# Minibinder edits against a gammaproteobacterial nuclease domain-containing protein

The target is a nuclease domain-containing protein from Gammaproteobacteria, or possibly one domain of it.

Target sequence: MMTARSKKITDSANGQDCTLRLPGICNHDPQTVVFAHIGRRRGIGIKCADYFGVYACDACHSEIDRRTRIMDTEHLEAEKLRALEETQERLFEAGLIQIG

Starting binder: MIIPVSELLRQLAANQREAAHRRRIVRDLRRELRRSSSGADRRWLRRATRFNRTRKNFALGRVRIIRRLLAIMAAAA

Modelled complex:
Amino acid sequence: MMTARSKKITDSANGQDCTLRLPGICNHDPQTVVFAHIGRRRGIGIKCADYFGVYACDACHSEIDRRTRIMDTEHLEAEKLRALEETQERLFEAGLIQIG
Amino acid sequence: MIIPVSELLRQLAANQREAAHRRRIVRDLRRELRRSSSGADRRWLRRATRFNRTRKNFALGRVRIIRRLLAIMAAAA
């Protein structure tokens, strides 16, 4: 059975600014922004949490999925971490995540 | 979405263990690099060090994020 994902979080991406904003890659087009999960799927190691993700335009999304490979991996991982933190703040401020 | 505190604590502990694990690996790889004179060995050791350092840094970043979420909850109580 697939684990349910929060539709409210995934739908929240419509019209948002990309939080990745990868230099020289980001197209800054909110029309293409999706919520992209950050982390590995279930398996050995740390489970991917449904709320850990970034707002990514289609160009940045392709880069973090390595469909395009313009940015050095170590630099990309640092940008992913910054964007993850920023996106978590936006989700909390919007009431889309709460701690209980 | 309501994230249970117990889930955040589990994630915190897991990421702390991952960071400690990767730190030890990085330390061991750096020691081996200092002892190595083979060009091929040194290239492999540098790549492995970078990979493990990147994994360590990401785990530490997750620790910081989780701690901030927990602090926000504590301040709201």

All structures and binding outcomes here come from computation, not measurement.

## Trial 1: R55P

Binder Arg55, in the second helix, sits near the like charge of target Arg40. Replacing it with proline is predicted to be harmless but no help, so the start remains the working design. Proline makes no lasting target contact. Any relief from repulsion may be offset by its poor fit in a helix.

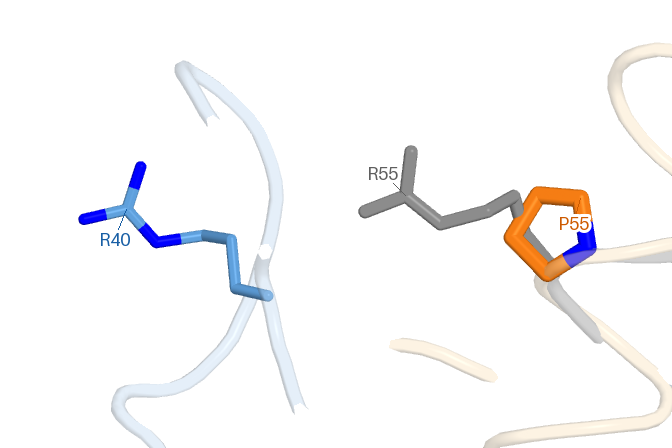
R55P beside target Arg40, with the old side chain gray, the new one orange and target residues blue. Here and below, any dashes link polar atoms that lie close in one sampled model; the text follows the consensus of the predictions, so the two can differ.

## Trial 2: R55E + G61F

Binder Arg55, near target Arg40, becomes glutamate, while Gly61, which grazes target Leu81, becomes phenylalanine. Predicted affinity is lower, and the variant cannot be placed reliably on the target. The large ring may lack room, though its effect cannot be separated from the glutamate's.

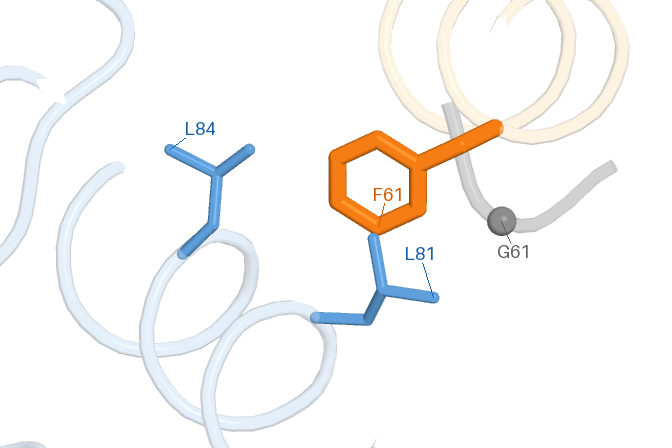
G61F with target Leu81 and Leu84.

## Trial 3: M1P + I3L

Both edits fall in the binder's N-terminal strand, whose backbone hydrogen-bonds to target Leu96, Gln98 and Gly100. Binder Met1 rests against target Ser6, Ile9 and Tyr51, and Ile3 against target Tyr51 and Ile97. The pair is predicted to destabilize the complex severely. No dependable binding arrangement emerges. Proline lacks a backbone amide hydrogen and leucine favors strands less than isoleucine, so either could disturb the pairing.

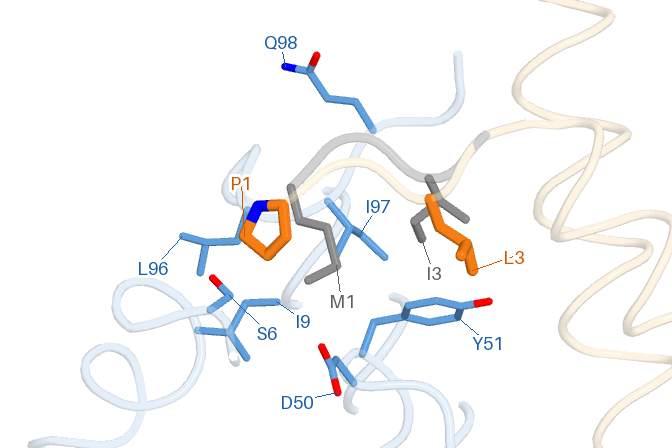
M1P + I3L laid onto the earlier design's pose, with target Ser6, Ile9, Tyr51 and Leu96 through Gln98.

## Trial 4: A14I + M73W

Two binder side chains grow: Ala14, in the first helix and just within reach of target Ile46, and Met73, which lies against target Ile99 late in the second. Predicted affinity is essentially unchanged, and neither edit is kept. Ile14 finds no steady partner and Trp73 simply retains the old contact, suggesting that the added bulk buries little.

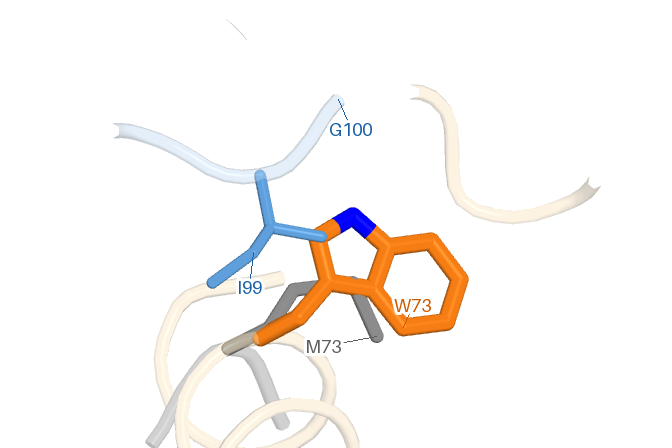
M73W with target Ile99 and Gly100.

## Trial 5: R50Q + R53F

In the binder's second helix, Arg50 brushes target Glu74 and Arg53 forms a salt bridge with it. Changing them to glutamine and phenylalanine is predicted to be neutral, and the working design stays. Gln50 hydrogen-bonds to Glu74, Phe53 has no stable contact, and binder Phe58 loses target Lys80. The new hydrogen bond may compensate for the salt bridge, or that bridge may contribute little.

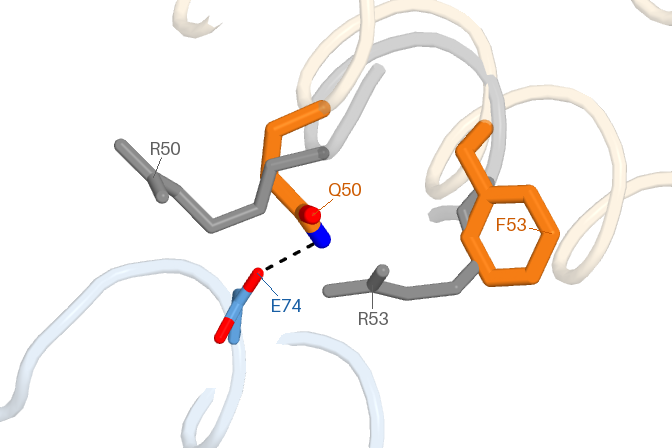
R50Q + R53F with target Glu74.

## Trial 6: R55D + R62L

Aspartate replaces binder Arg55, near target Arg40. Leucine replaces binder Arg62, which hydrogen-bonds to the backbone of target Ile38 and leans on target Phe52. This variant is predicted to bind much more tightly and becomes the working design.

Asp55 forms salt bridges with target Arg41 and Arg42, and Leu62 settles against target Leu81. The binder's first helix also gains contacts: Gln11 meets target Ile46, while Asn15 and Glu18 engage target Arg40. Binder Phe58 gives up target Ile38. An acid probably suits this arginine-rich loop, and leucine the nonpolar surface nearby, but the gain belongs to the pair.

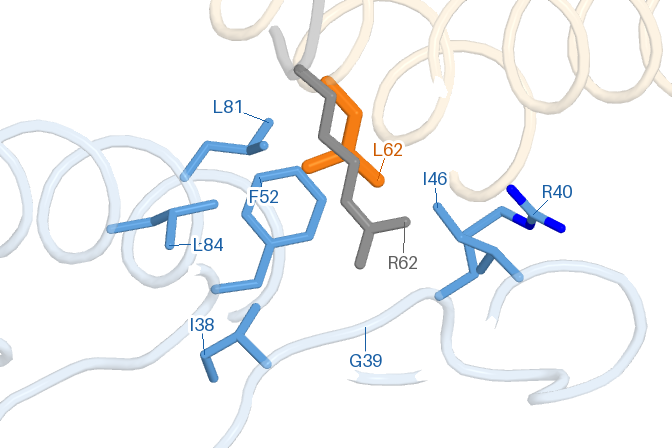
R62L with target Ile38, Arg40, Phe52, Leu81 and Leu84.

## Trial 7: P4K + E18G

Binder Pro4, in the loop after the strand, lightly contacts target Gly100, and binder Glu18 lies along target Arg40. Substituting lysine and glycine is predicted to be harmful. Lys4 stays marginal, Gly18 only skims target Ile44, and binder Gln11 and Asn15 lose their contacts with target Ile46 and Arg40. Glycine may loosen the first helix while removing a useful charge, although losing proline's rigidity could also matter.

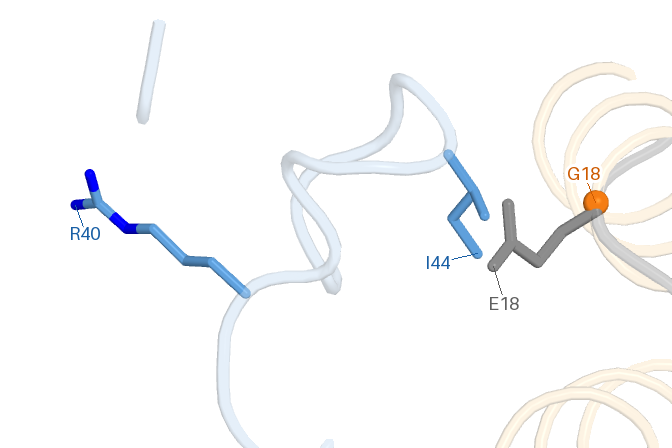
E18G with target Arg40 and Ile44.

## Trial 8: G61E + R68Q

Binder Gly61, at the edge of target Leu81, becomes glutamate, and Arg68, salt-bridged to target Glu85 and Glu89, becomes glutamine. Predicted affinity is far lower. Glu61 presses against Leu81, Gln68 hardly reaches Glu85, and binder Arg53 loses its bridge to target Glu74. Both edits make the binder more negative opposite an acidic helix, and one puts a charge against a leucine, so both are plausible causes.

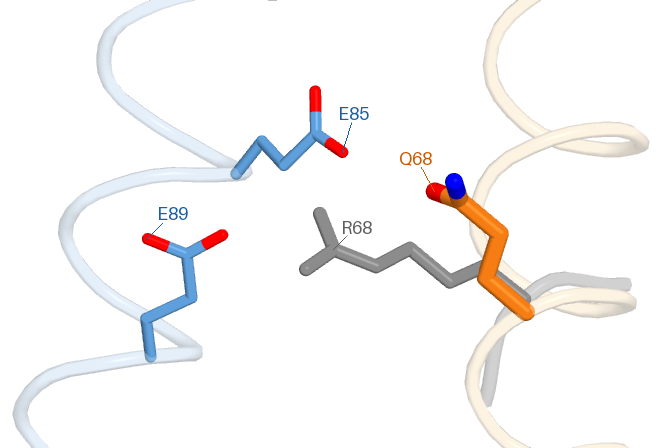
R68Q with target Glu85 and Glu89.

## Trial 9: E18R

This edit reverses the charge of binder Glu18, which rests against target Arg40. The variant is predicted to bind more weakly. Arg18 makes only glancing contact with target Arg42. Binder Asp55 loses its bridge to target Arg41, and the binder's Gln11 and Asn15 contacts again disappear. Together with trial 7, this suggests that an acid here helps hold the first helix against the basic loop.

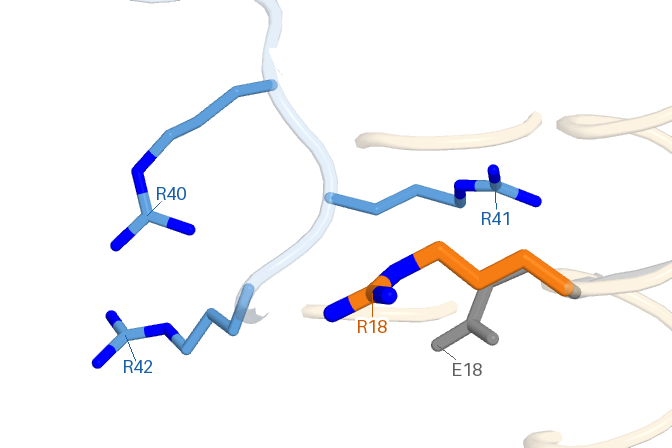
E18R with target Arg40, Arg41 and Arg42.

## Trial 10: M1L + F58I

Binder Met1 touches target Ile9 and Asp50, while Phe58 spans target Gly39, Arg40, Glu77, Lys80 and Leu81. Leucine and isoleucine in their places are predicted to destabilize the complex. Leu1 keeps the strand pairing and remains well packed, but Ile58 reaches only Glu77, and first-helix contacts fall away. The missing ring is the likelier cause, though neither edit is tested alone.

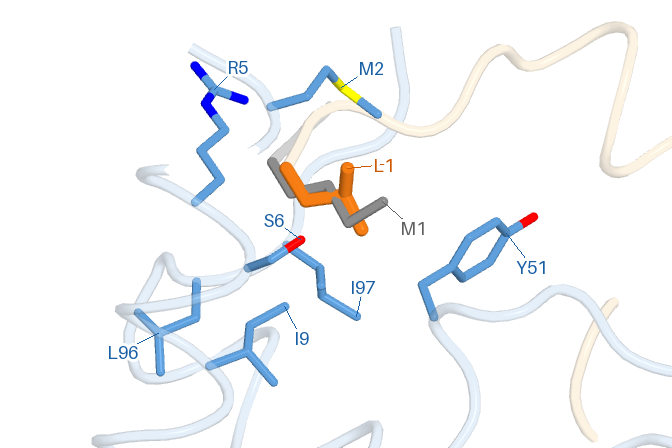
M1L with target Met2, Ile9, Tyr51, Leu96 and Ile97.

## Trial 11: M73G

Glycine removes the side chain of binder Met73, which lies on target Ile99. The edit is predicted to be helpful and joins R55D + R62L in the working design. Gly73 scarcely meets Ile99, while binder Ile2 gains contact with target Gln98 and binder Ile72 regains target Phe92. The binder's ends may settle better, but tryptophan is tolerated in trial 4, so simple crowding does not fully explain the result.

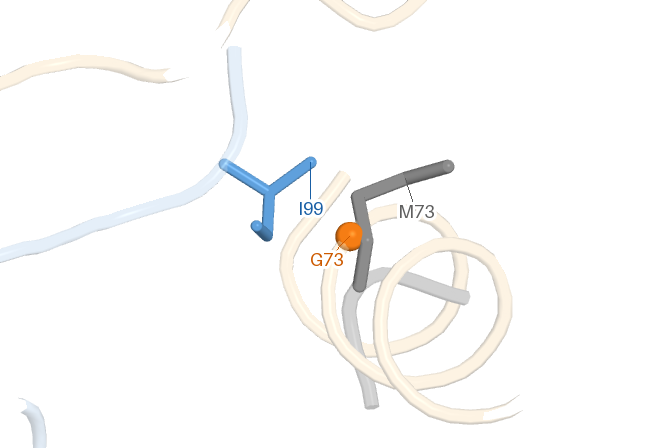
M73G with target Ile99.

## Trial 12: D55E

Binder Asp55, now bridged to target Arg41, is lengthened by one methylene group. Predicted affinity drops. Glu55 pairs with target Arg40 and Arg42 instead, and binder Asn15 and Phe58 both lose Arg40. Charge alone seems insufficient: the longer acid may draw the loop's arginines away from other partners.

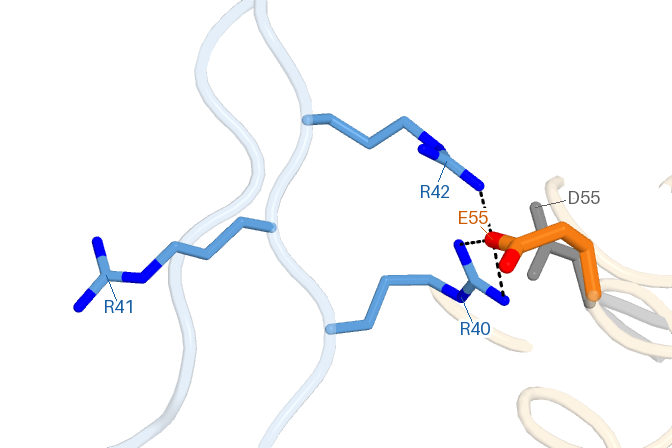
D55E with target Arg40, Arg41 and Arg42.

## Trial 13: I2V + I3V

Valines replace binder Ile2, which contacts target Gln98 and Gly100, and Ile3, which contacts target Tyr51, Ile97 and Ile99. The edits are predicted to be harmless, with no gain to carry forward. Side-chain contacts with Gly100 and Ile97 go, but the backbone hydrogen bonds persist. Valine's beta-branching probably preserves the strand's shape.

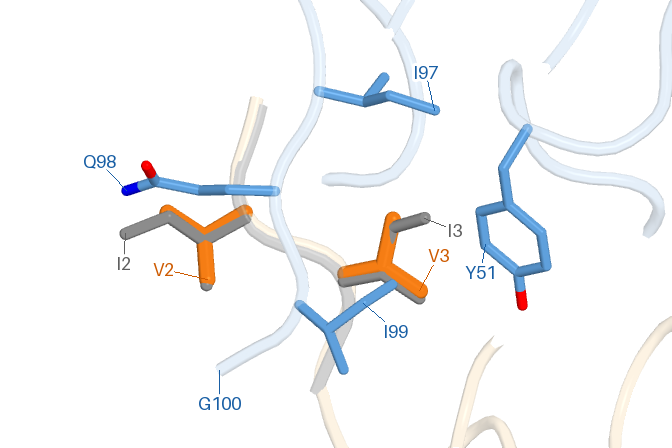
I2V + I3V with target Tyr51 and Ile97 through Gly100.

## Trial 14: F51D + T54R

In the binder's second helix, Phe51 lies against target Arg41, and Thr54 against target Glu74 and Glu77. With aspartate and arginine there, the binder is predicted to bind more weakly. Arg54 gains a salt bridge to Glu77, but Asp51 has no steady partner, and binder Asp55 now sits near Glu77's like charge. Lost packing and new repulsion may outweigh the added attraction.

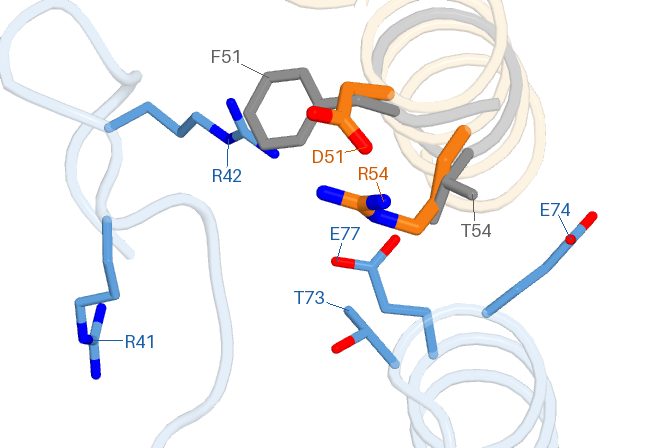
F51D + T54R with target Arg41, Arg42, Thr73, Glu74 and Glu77.

## Trial 15: L8S + F58R

Serine replaces binder Leu8, a first-helix residue touching target Ile99. Arginine replaces binder Phe58, lodged between the target's Arg40 loop and Leu81 helix. The combination is predicted to be very harmful. Ser8 makes only faint contact, and Arg58 trades the ring's broad packing for a salt bridge to target Glu77. The likely cost is lost nonpolar contact at both sites.

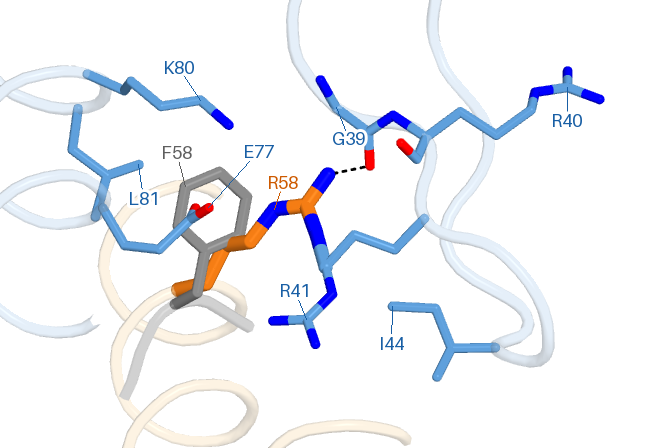
F58R with target Gly39, Arg40, Glu77, Lys80 and Leu81.

## Trial 16: L69K

Binder Leu69, in the second helix, sits among target Gln88, Phe92 and Ile99. Lysine here is predicted to destabilize the complex. It hydrogen-bonds to Gln88 but loses Phe92, and binder Ile2 slips off target Gln98 and Gly100. A hydrogen bond apparently cannot repay placing a charge in this largely hydrophobic patch.

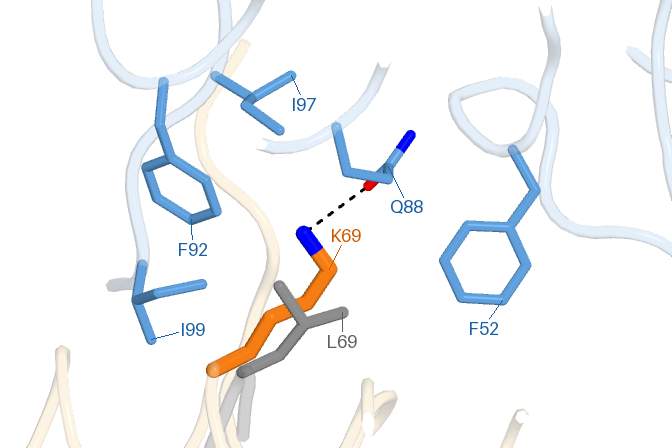
L69K with target Gln88, Phe92 and Ile99.

## Trial 17: I3Q + R64N

Binder Ile3, against target Tyr51, Ile97 and Ile99, becomes glutamine, and Arg64, bridged from the second helix to target Glu85, becomes asparagine. Predicted affinity falls sharply. Gln3 keeps the backbone pairing but loses Ile97, and Asn64 makes no lasting contact. Valine also loses Ile97 in trial 13, so glutamine's polarity, its lack of beta-branching or the missing salt bridge are likelier explanations.

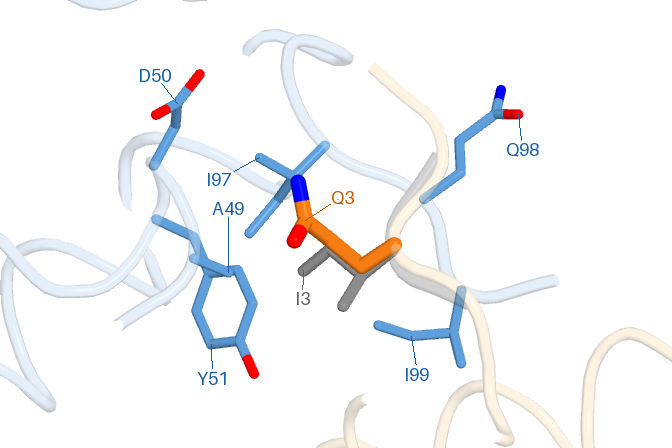
I3Q with target Tyr51, Ile97, Gln98 and Ile99.

## Trial 18: I65P

Proline replaces binder Ile65, which rests on target Leu84 and Glu85. The variant is predicted to bind far more weakly. Pro65 touches the same residues, although binder Met1 and Ile2 lose some packing. The local contacts do not explain so large a loss; proline probably distorts the second helix.

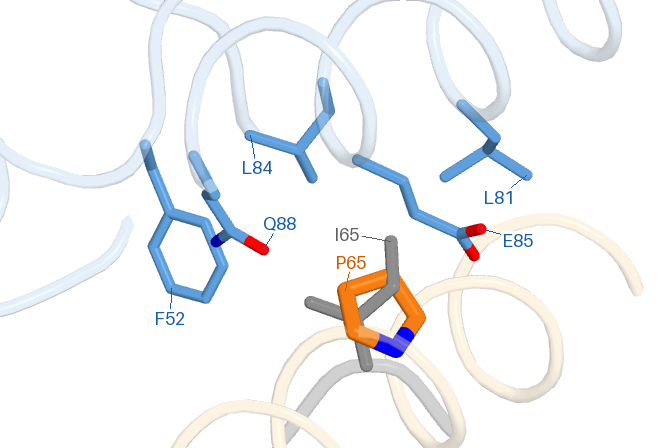
I65P with target Leu81, Leu84, Glu85 and Gln88.

## The resulting design

The best design carries R55D + R62L + M73G and is predicted to bind much more tightly than the start, with a confidently modelled interface.

Final binder: MIIPVSELLRQLAANQREAAHRRRIVRDLRRELRRSSSGADRRWLRRATRFNRTDKNFALGLVRIIRRLLAIGAAAA

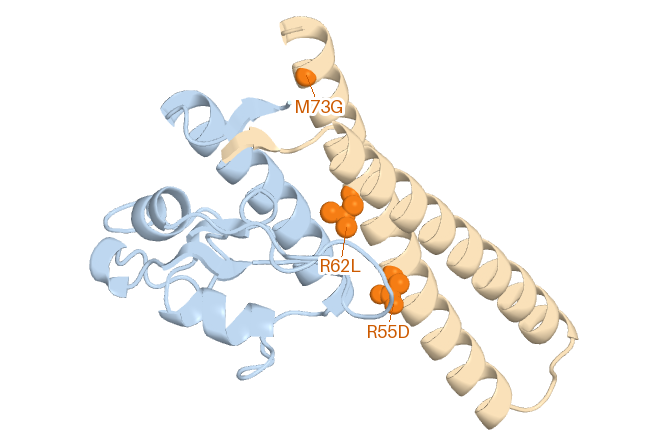
The whole final complex, with the target pale blue, the binder pale orange and side chains that differ from the start as orange spheres.

## What this target wants

The predictions favor an N-terminal binder strand that pairs with target Leu96 through Gly100, with a beta-branched hydrophobic residue at position 3. They also favor a nonpolar binder face: an aromatic ring at 58 between the target's loop and helix, Leu62 and Ile65 against target Leu81 and Leu84, Ile66 against target Phe52, and Leu8, Leu69 and Ile72 around target Phe92 and Ile99. At position 73, glycine is preferred to methionine.

Around that face, the favored charges complement the target's. Its Arg40 to Arg42 loop is best met by a short acid at binder position 55, supported by Asn15, Glu18 and Phe51. Its Glu85 and Glu89 pair with binder Arg64 and Arg68. Several of these preferences rest on paired edits or on contacts alone.

The predictions argue against a positive charge at binder position 18, a longer acid at 55, polar or charged replacements on the nonpolar face, and proline at 65. New salt bridges or hydrogen bonds that come at the expense of hydrophobic packing tend to accompany lower predicted affinity.